Engineer: The target is the RQC P-site tRNA stabilizing factor from Bacillota, possibly just one domain of it, and the binder is a nanobody.

Target: MRLDKYLKTARILKRREAAKELALQSRIWINDRIAKPSSEVHIGDQIRIRFGYRLLEIQVMDIQKQVSKQNAQTLFEVIKEEKIDEED

Starting design: EVQLQASGGGLVQAGGSLRLSCAASRSISDFIVTGWYRQAPGKQRELVASIASRGRTYYPDSVKGRFAISRDNAENTVYLQMNSLKPEDTAVYYCNTLEDLLVSFWGQGTQVTVSS

The two are predicted to dock like this:
């Protein structure tokens, strides 16, 4: 599944265009490598996302084409969260 | 829109305890992360505890072992138990929820003052 679609489906971002924009700004890593909106996501992948002054690390637990709002949280696990100093 | 009401602050002597509460107007299971931040005068706001939607918790080293975050999904409330308080814990404490990476909500601050 494309990274931008996965992030929307998991409701990590509400809009697919927001996921594309973050990835195009080199703000998303898959397994320590900078990702594109079209990068493929697999179960077990580590995704790091920089947004504002924060960095979120998630692990991909499952991939489904459609999920309810209540079940979207089962698609990933938050591994850690960091505050990034005052850049951006 | 989400409304957050933080409460439980006050004046306490060093070594004492306080419990902060953050009541949300919507289910806290809807949020990726809910957390407590603090800001002392002249300092940047810093994270002191967070709890993810699936229950994983995080603490910076400055409070680890002294602070405990928990939640009550039935009451839509997140708690911060603060033990072994030090004067350097004096700050305004804020709760924050992250609905998605670009949408977060802040509560009003509650003052915590720890006297020596």
């Amino acid at each position: 599944m494309r990274l931008d679609k996965y992030l929307k489906t998991a409701r990590i971002l509400k809009r697919r265009e927001a996921a594309k924009e973050l990835a195009l700004q080199s703000r998303i890593w898959i397994n320590d490598r900078i990702a594109k909106p079209s990068s493929e996501v697999h179960i077990g992948d580590q995704i790091r996302i920089r947004f504002g002054y924060r960095l979120l690390e998630i692990q991909v637990m499952d991939i489904q084409k459609q999920v309810s709002k209540q079940n979207a949280q089962t698609l990933f696990e938050v591994i850690k969260e960091e505050k990034i100093d005052e850049e951006d | 829109e989400v409304q957050l009401q933080a409460s439980g602050g006050g004046l306490v002597q060093a070594g004492g305890s306080l419990r902060l509460s953050c009541a949300a107007s919507r289910s806290i299971s809807d949020f990726i992360v809910t957390g407590w931040y603090r800001q002392a005068p002249g300092k940047q706001r810093e994270l002191v505890a967070s709890i993810a939607s699936r229950g994983r918790t995080y603490y910076p080293d400055s409070v680890k072992g002294r602070f405990a975050i928990s939640r009550d999904n039935a009451e839509n409330t997140v708690y911060l138990q603060m033990n072994s308080l030090k004067p350097e814990d004096t700050a305004v404490y804020y709760c924050n929820t992250l609905e998605d990476l670009l949408v977060s909500f802040w509560g009003q601050g509650t003052q915590v003052t720890v006297s020596s």

How does it sit?

Analyst: Every structure and outcome here is a model's prediction, not a measurement. Numbering runs sequentially along each chain. In CDR3, Leu98, Leu101 and Leu102 cover a hydrophobic patch formed by the target's Ile12, Leu13, Ile49 and Phe51, while Glu99 pairs with the target's Lys14. CDR1 and CDR2 lie along the target's Lys69 to Ile79, and the binder's Tyr37 and Asn96 hydrogen-bond to the target's Arg54.

Engineer: With that as the baseline, what do the binder edits Ser29→Gly, Tyr58→Val and Leu101→Gly do?

Analyst: Predicted binding is far weaker, with no reliable pose. Ser29 and Tyr58 only graze the target, whereas Leu101 nestles into its hydrophobic patch and makes a backbone hydrogen bond with its Ile12. Glycine would leave that space empty, a plausible cause, though the edits come together.

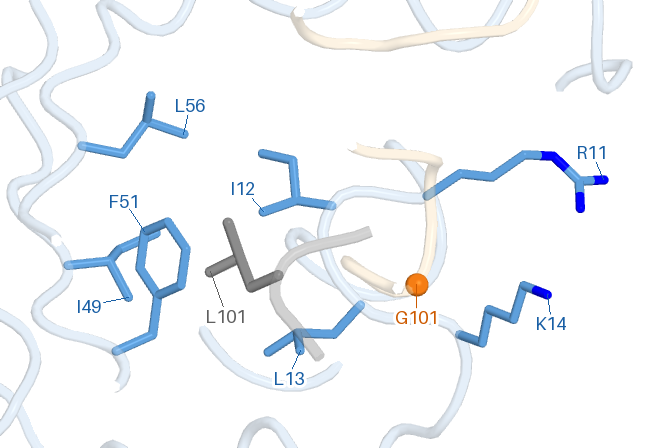
Leu101→Gly laid onto the baseline pose near the target's Ile12, Leu13, Ile49 and Phe51, with the old side chain gray, the new orange and target residues blue. Throughout, dashed lines are the polar contacts of just the one model drawn; a bond that most other predictions lack is treated as absent in the text.

Engineer: What about Arg56→Ile in CDR2 with Asn96→Trp in CDR3?

Analyst: The pair is expected to hurt badly, and the model cannot place the binder. Arg56 forms a salt bridge with the target's Glu77 and a hydrogen bond to its Ile79 backbone; isoleucine's side chain can do neither. Tryptophan also puts bulk where Asn96 meets the target's Arg54. Either edit could be responsible.

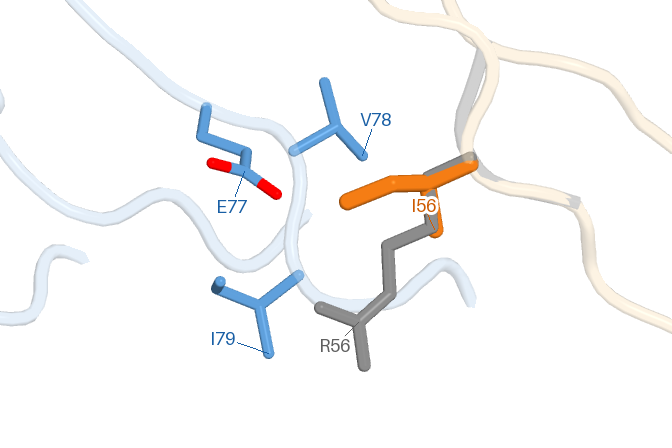
Arg56→Ile laid onto the baseline pose beside the target's Glu77, Val78 and Ile79.

Engineer: And Arg54→Trp with Arg56→Ser, both in the binder's CDR2?

Analyst: This design is much less likely to bind, by the model, and has no dependable pose. Both positive charges near the target's Glu77 disappear, which may remove an attraction that positions the loop.

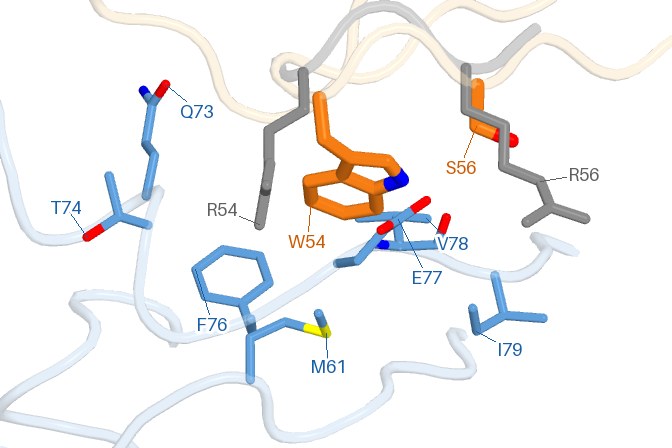
Arg54→Trp and Arg56→Ser laid onto the baseline pose near the target's Phe76, Glu77 and Ile79.

Engineer: What does the binder's Arg54→Gly do alone?

Analyst: It is predicted to be strongly deleterious, leaving the pose uncertain. This arginine only brushes the target's Gln73, Thr74, Phe76 and Glu77, so its contacts hardly explain that. Its charge may matter, or glycine may loosen the loop.

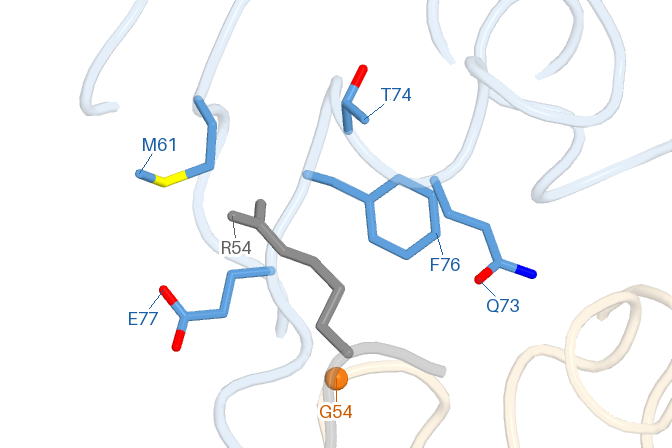
Arg54→Gly near the target's Gln73, Thr74, Phe76 and Glu77.

Engineer: How about Asp100→Phe and Leu102→Phe in CDR3?

Analyst: They are predicted to impair binding severely, and no clear pose emerges. Asp100 lies against the target's Leu13 and Lys14 and hydrogen-bonds to the Lys14 backbone, while Leu102 rests on that same Leu13. The rings may crowd this spot, and the acid that suits the nearby lysine is gone.

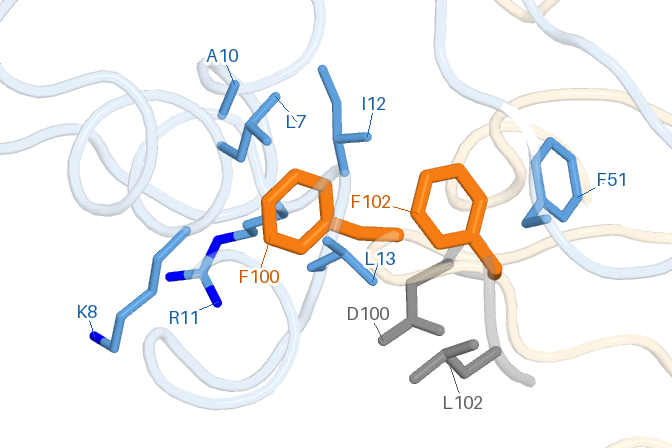
Asp100→Phe and Leu102→Phe laid onto the baseline pose near the target's Arg11, Ile12 and Leu13.

Engineer: What happens with Val33→Thr in CDR1?

Analyst: Predicted binding is much stronger, and this becomes the baseline. Threonine is about valine's size and keeps the contact with the target's Val78, while its hydroxyl adds a hydrogen bond to the target's Glu81. It appears to suit a boundary between greasy and acidic surface. Elsewhere, the binder's Arg54 gains a salt bridge with Glu77, and its Tyr37 and Tyr58 settle against the target's Lys83 and Lys80, respectively.

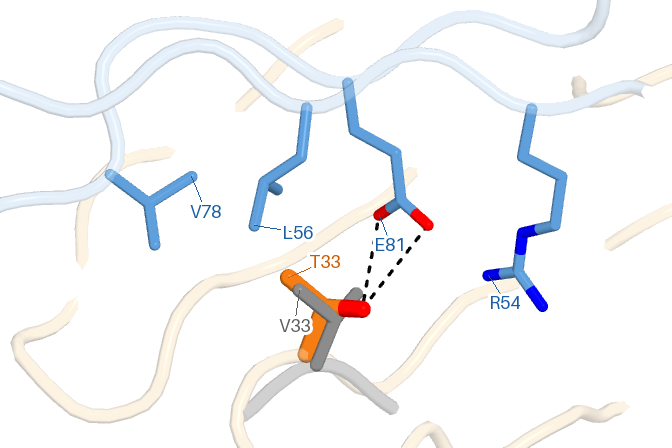
Val33→Thr beside the target's Val78 and Glu81.

Engineer: What about Arg54→Asn, Leu98→Ala and Leu101→Ile on the binder?

Analyst: Together they are expected to hurt greatly; the model finds no convincing placement. Asparagine cannot keep the salt bridge to the target's Glu77, alanine offers its Phe51 less cover, and isoleucine branches differently within the patch. Their effects cannot be separated.

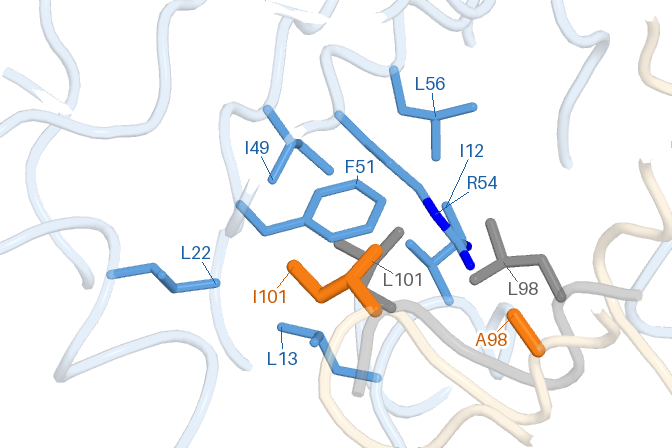
Leu101→Ile and Leu98→Ala near the target's Ile12, Leu13, Ile49 and Phe51.

Engineer: And Ile32→Gln in CDR1 with Leu101→Tyr?

Analyst: By the model, binding is far less likely, with the pose unresolved. Ile32 leans on the target's Ile12 and Phe76, next to Leu101's site. Both replacements bring polar groups onto hydrophobic surface, which probably costs more than it returns.

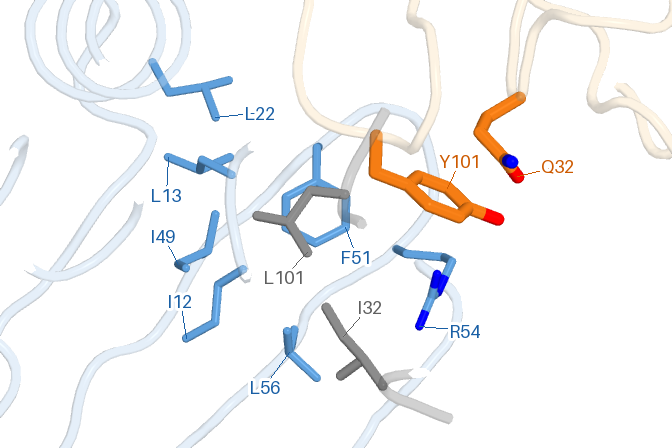
Leu101→Tyr and Ile32→Gln near the target's Ile12, Leu13 and Phe51.

Engineer: Suppose the binder takes Ile32→Val, Leu98→Tyr and Leu101→Ile?

Analyst: That is predicted to be highly deleterious, with no trustworthy pose. Valine shortens the reach toward the target's Ile12 and Phe76, tyrosine adds bulk at its Phe51, and isoleucine changes the fit. These residues remain largely hydrophobic, so shape seems to matter too.

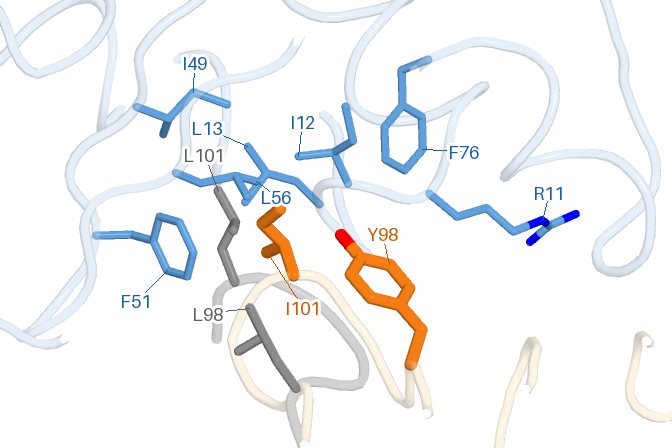
Leu101→Ile and Leu98→Tyr near the target's Ile12, Phe51 and Phe76.

Engineer: What do the binder's Arg26→Leu, Ser29→Pro and Arg54→Asn do?

Analyst: Predicted binding drops sharply, and the binder has no settled position. Removing Arg26 should ease repulsion from the target's Lys69, but proline may distort CDR1, and asparagine gives up the bridge to the target's Glu77. That last loss fits the glycine result, without being isolated here.

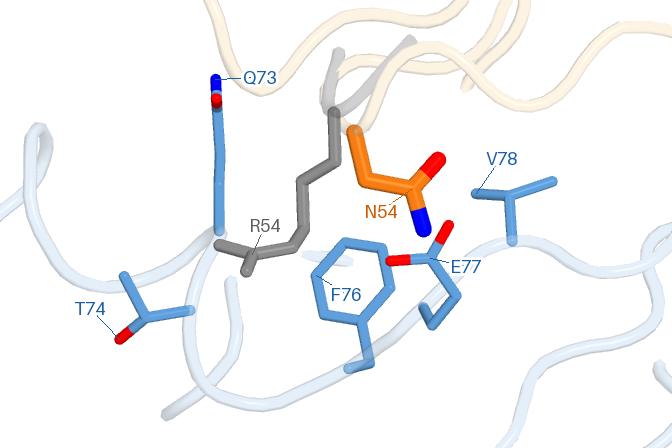
Arg54→Asn laid onto the baseline pose near the target's Gln73, Phe76 and Glu77.

Engineer: How about Tyr58→Asn in CDR2 with Val103→Asn in CDR3?

Analyst: The pair is predicted to improve binding and joins the baseline. Asn58 touches the target's Lys80 as tyrosine does, and Asn103, like valine, only skims its Lys14. Small polar residues may suit these charged surroundings, but the contacts reveal no clear cause.

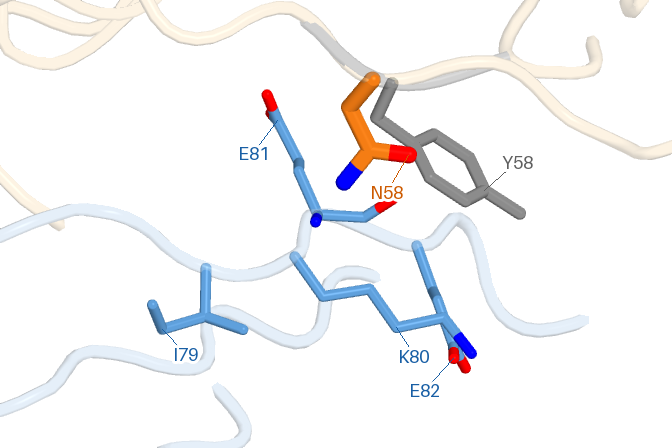
Tyr58→Asn beside the target's Ile79, Lys80 and Glu81.

Engineer: And Asp30→His with Leu101→Trp on the binder?

Analyst: They are expected to hurt substantially, leaving no credible pose. Asp30 now only grazes the target's Lys69 and Gln73, while Leu101 sits deep in the patch. A poor fit for tryptophan is the likelier explanation, though the lost negative charge could contribute.

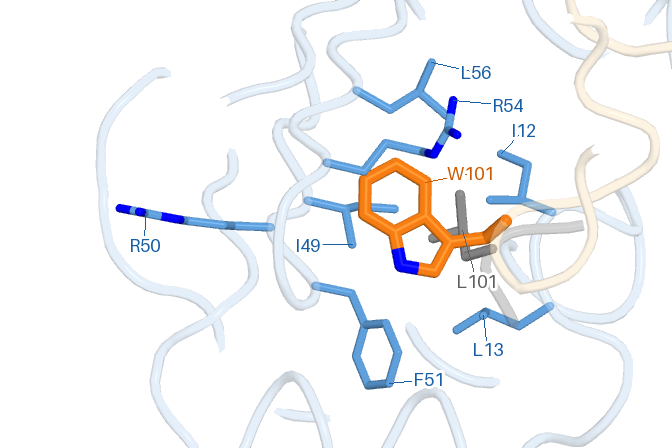
Leu101→Trp near the target's Ile12, Leu13, Ile49 and Phe51.

Engineer: What does Thr33→Ile in CDR1 do?

Analyst: Predicted binding is weaker, so threonine stays. Isoleucine still touches the target's Glu81 but cannot hydrogen-bond to it, and the Val78 contact goes. The binder's Leu47 and Ser50 also lose their Glu81 contacts, though its Arg54 gains a bond to the target's Thr74 backbone. Threonine beats both valine and isoleucine, which points to its hydroxyl.

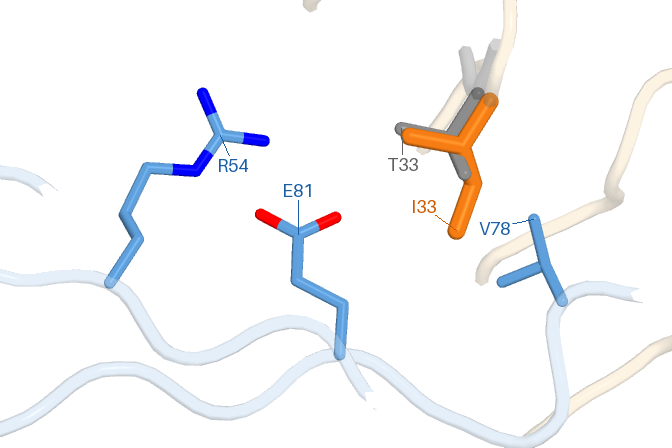
Thr33→Ile between the target's Val78 and Glu81.

Engineer: What about Phe31→Tyr in CDR1 with Ser50→Thr and Ser53→Gly in CDR2?

Analyst: This design is more likely to bind, by the model, and becomes the baseline. The edited sites don't explain why: Tyr31 grazes the target's Gln73 as phenylalanine does, and positions 50 and 53 lose hydrogen bonds to its Glu81 and Gln73. The loops may settle better overall. The binder's Arg54 now rests on Gln73, its Asn58 bonds to the target's Ile79 backbone, and its Ile32 trades the target's Phe76 for Leu56, although its Thr33 sits less snugly against Glu81.

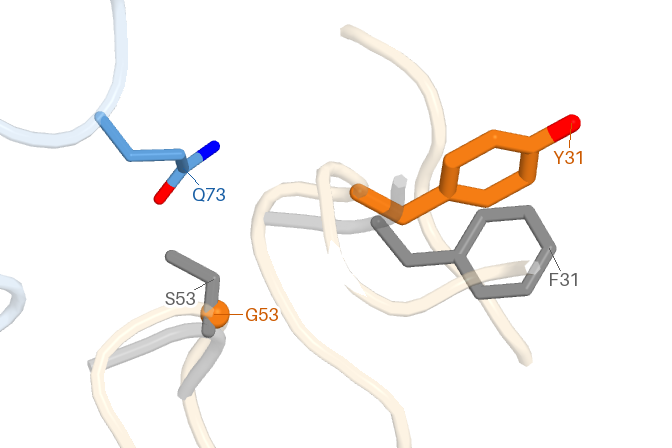
Ser53→Gly and Phe31→Tyr near the target's Gln73.

Engineer: And the binder edits Arg54→Asn and Leu101→Pro?

Analyst: They are predicted to impair binding heavily, and the pose becomes unreliable. Asparagine forfeits arginine's bridge to the target's Glu77 and probably its reach to the Phe76 backbone. Proline lacks a backbone NH and stiffens the loop, which could disrupt the pairing with the target's Ile12.

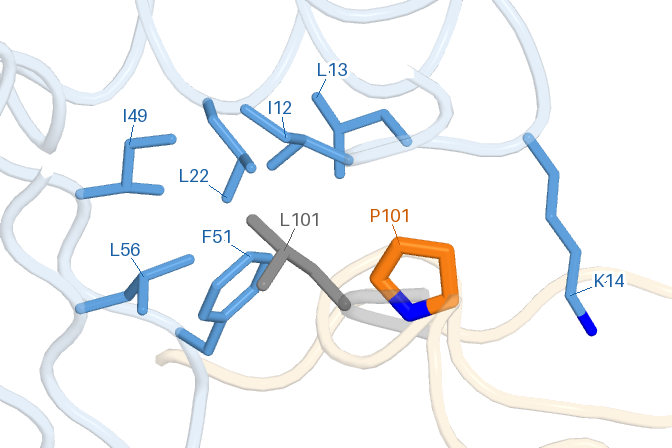
Leu101→Pro near the target's Ile12, Leu13, Phe51 and Leu56.

Engineer: What happens with Tyr31→Ser, Thr50→Arg and Leu101→Met on the binder?

Analyst: Predicted binding is much weaker, and the pose shifts. Locally, things look attractive: Ser31's backbone bonds to the target's Gln73, Arg50 forms a salt bridge with its Glu81, and Met101 keeps leucine's contacts while reaching the target's Arg54 and Leu55. But the framework's Tyr37 loses its hydrogen bonds to the target's Arg54 and Glu81, and the framework's Gln44 loses its bond to the Glu86 backbone. The new contacts apparently don't compensate for the displacement.

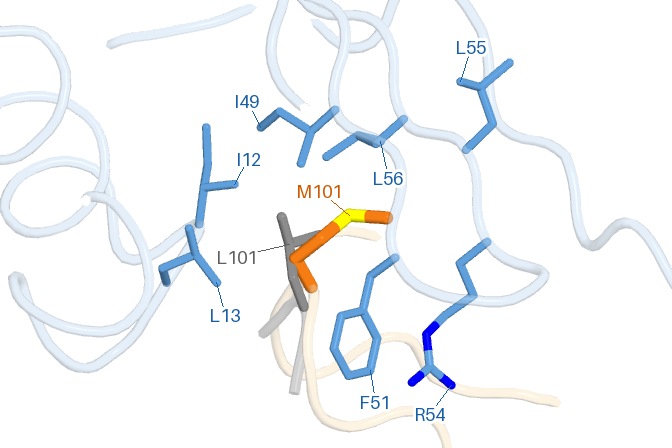
Leu101→Met among the target's Ile12, Phe51, Arg54, Leu55 and Leu56.

Engineer: How about Leu101→Phe with Ser104→Gln in CDR3?

Analyst: This pair is predicted to be severely deleterious, with no firm placement. Ser104 has only a glancing contact with the target's Arg54, so suspicion falls on the rigid ring, which may fit the patch less well than leucine.

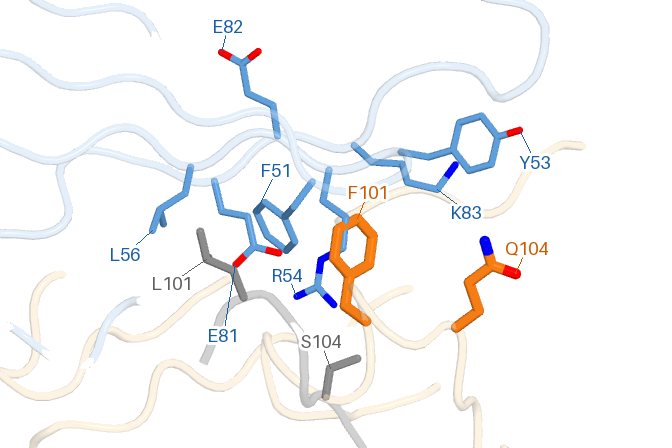
Leu101→Phe and Ser104→Gln laid onto the baseline pose near the target's Phe51, Arg54 and Leu56.

Engineer: And Arg54→Lys with Asn58→Ser in the binder's CDR2?

Analyst: The change is predicted to be neutral, and the baseline stays. Lysine keeps the Glu77 salt bridge and Gln73 contact but loses the bond to the target's Phe76 backbone. Serine loosens the hold on the target's Ile79 and Lys80, while the binder's Arg56 gains a bridge to Glu77 and its Leu47 meets the target's Glu82. Positive charge thus seems to be the main need at position 54.

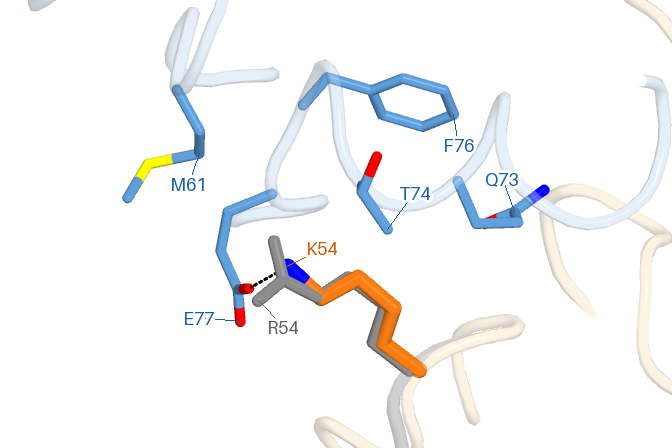
Arg54→Lys near the target's Gln73, Phe76 and Glu77.

Engineer: Which design comes out best?

Analyst: The one carrying Phe31→Tyr, Val33→Thr, Ser50→Thr, Ser53→Gly, Tyr58→Asn and Val103→Asn. Its predicted binding is far stronger than the starting design's, and the modelled interface is confident.

Final design: EVQLQASGGGLVQAGGSLRLSCAASRSISDYITTGWYRQAPGKQRELVATIAGRGRTNYPDSVKGRFAISRDNAENTVYLQMNSLKPEDTAVYYCNTLEDLLNSFWGQGTQVTVSS

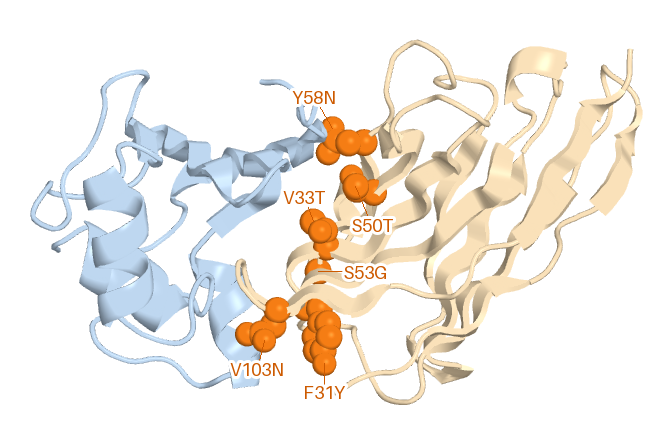
The final complex, with the target pale blue, the binder pale orange and side chains that differ from the start as orange spheres.

Engineer: So what does this target want from a binder?

Analyst: The predictions favor aliphatic side chains on its hydrophobic patch: the binder's Leu101 at the center, flanked by Ile32, Leu98 and Leu102. Every design replacing Leu101 fares far worse, though always with other edits present. Beside the patch, the binder's acidic Glu99 and Asp100 pair with the target's Lys14.

Along the target's Glu77 to Glu81 strand, they favor a long, positive side chain at binder position 54 and threonine at 33, which serves both Val78 and Glu81. Position 58 accepts a small polar residue. Arg56, Asn96 and the framework's Tyr37 and Gln44 look worth keeping.

They disfavor removing the charge at binder position 54, putting a purely hydrophobic residue at 33, resizing or reshaping the CDR3 leucines, and adding local contacts at the cost of the framework's hydrogen bonds.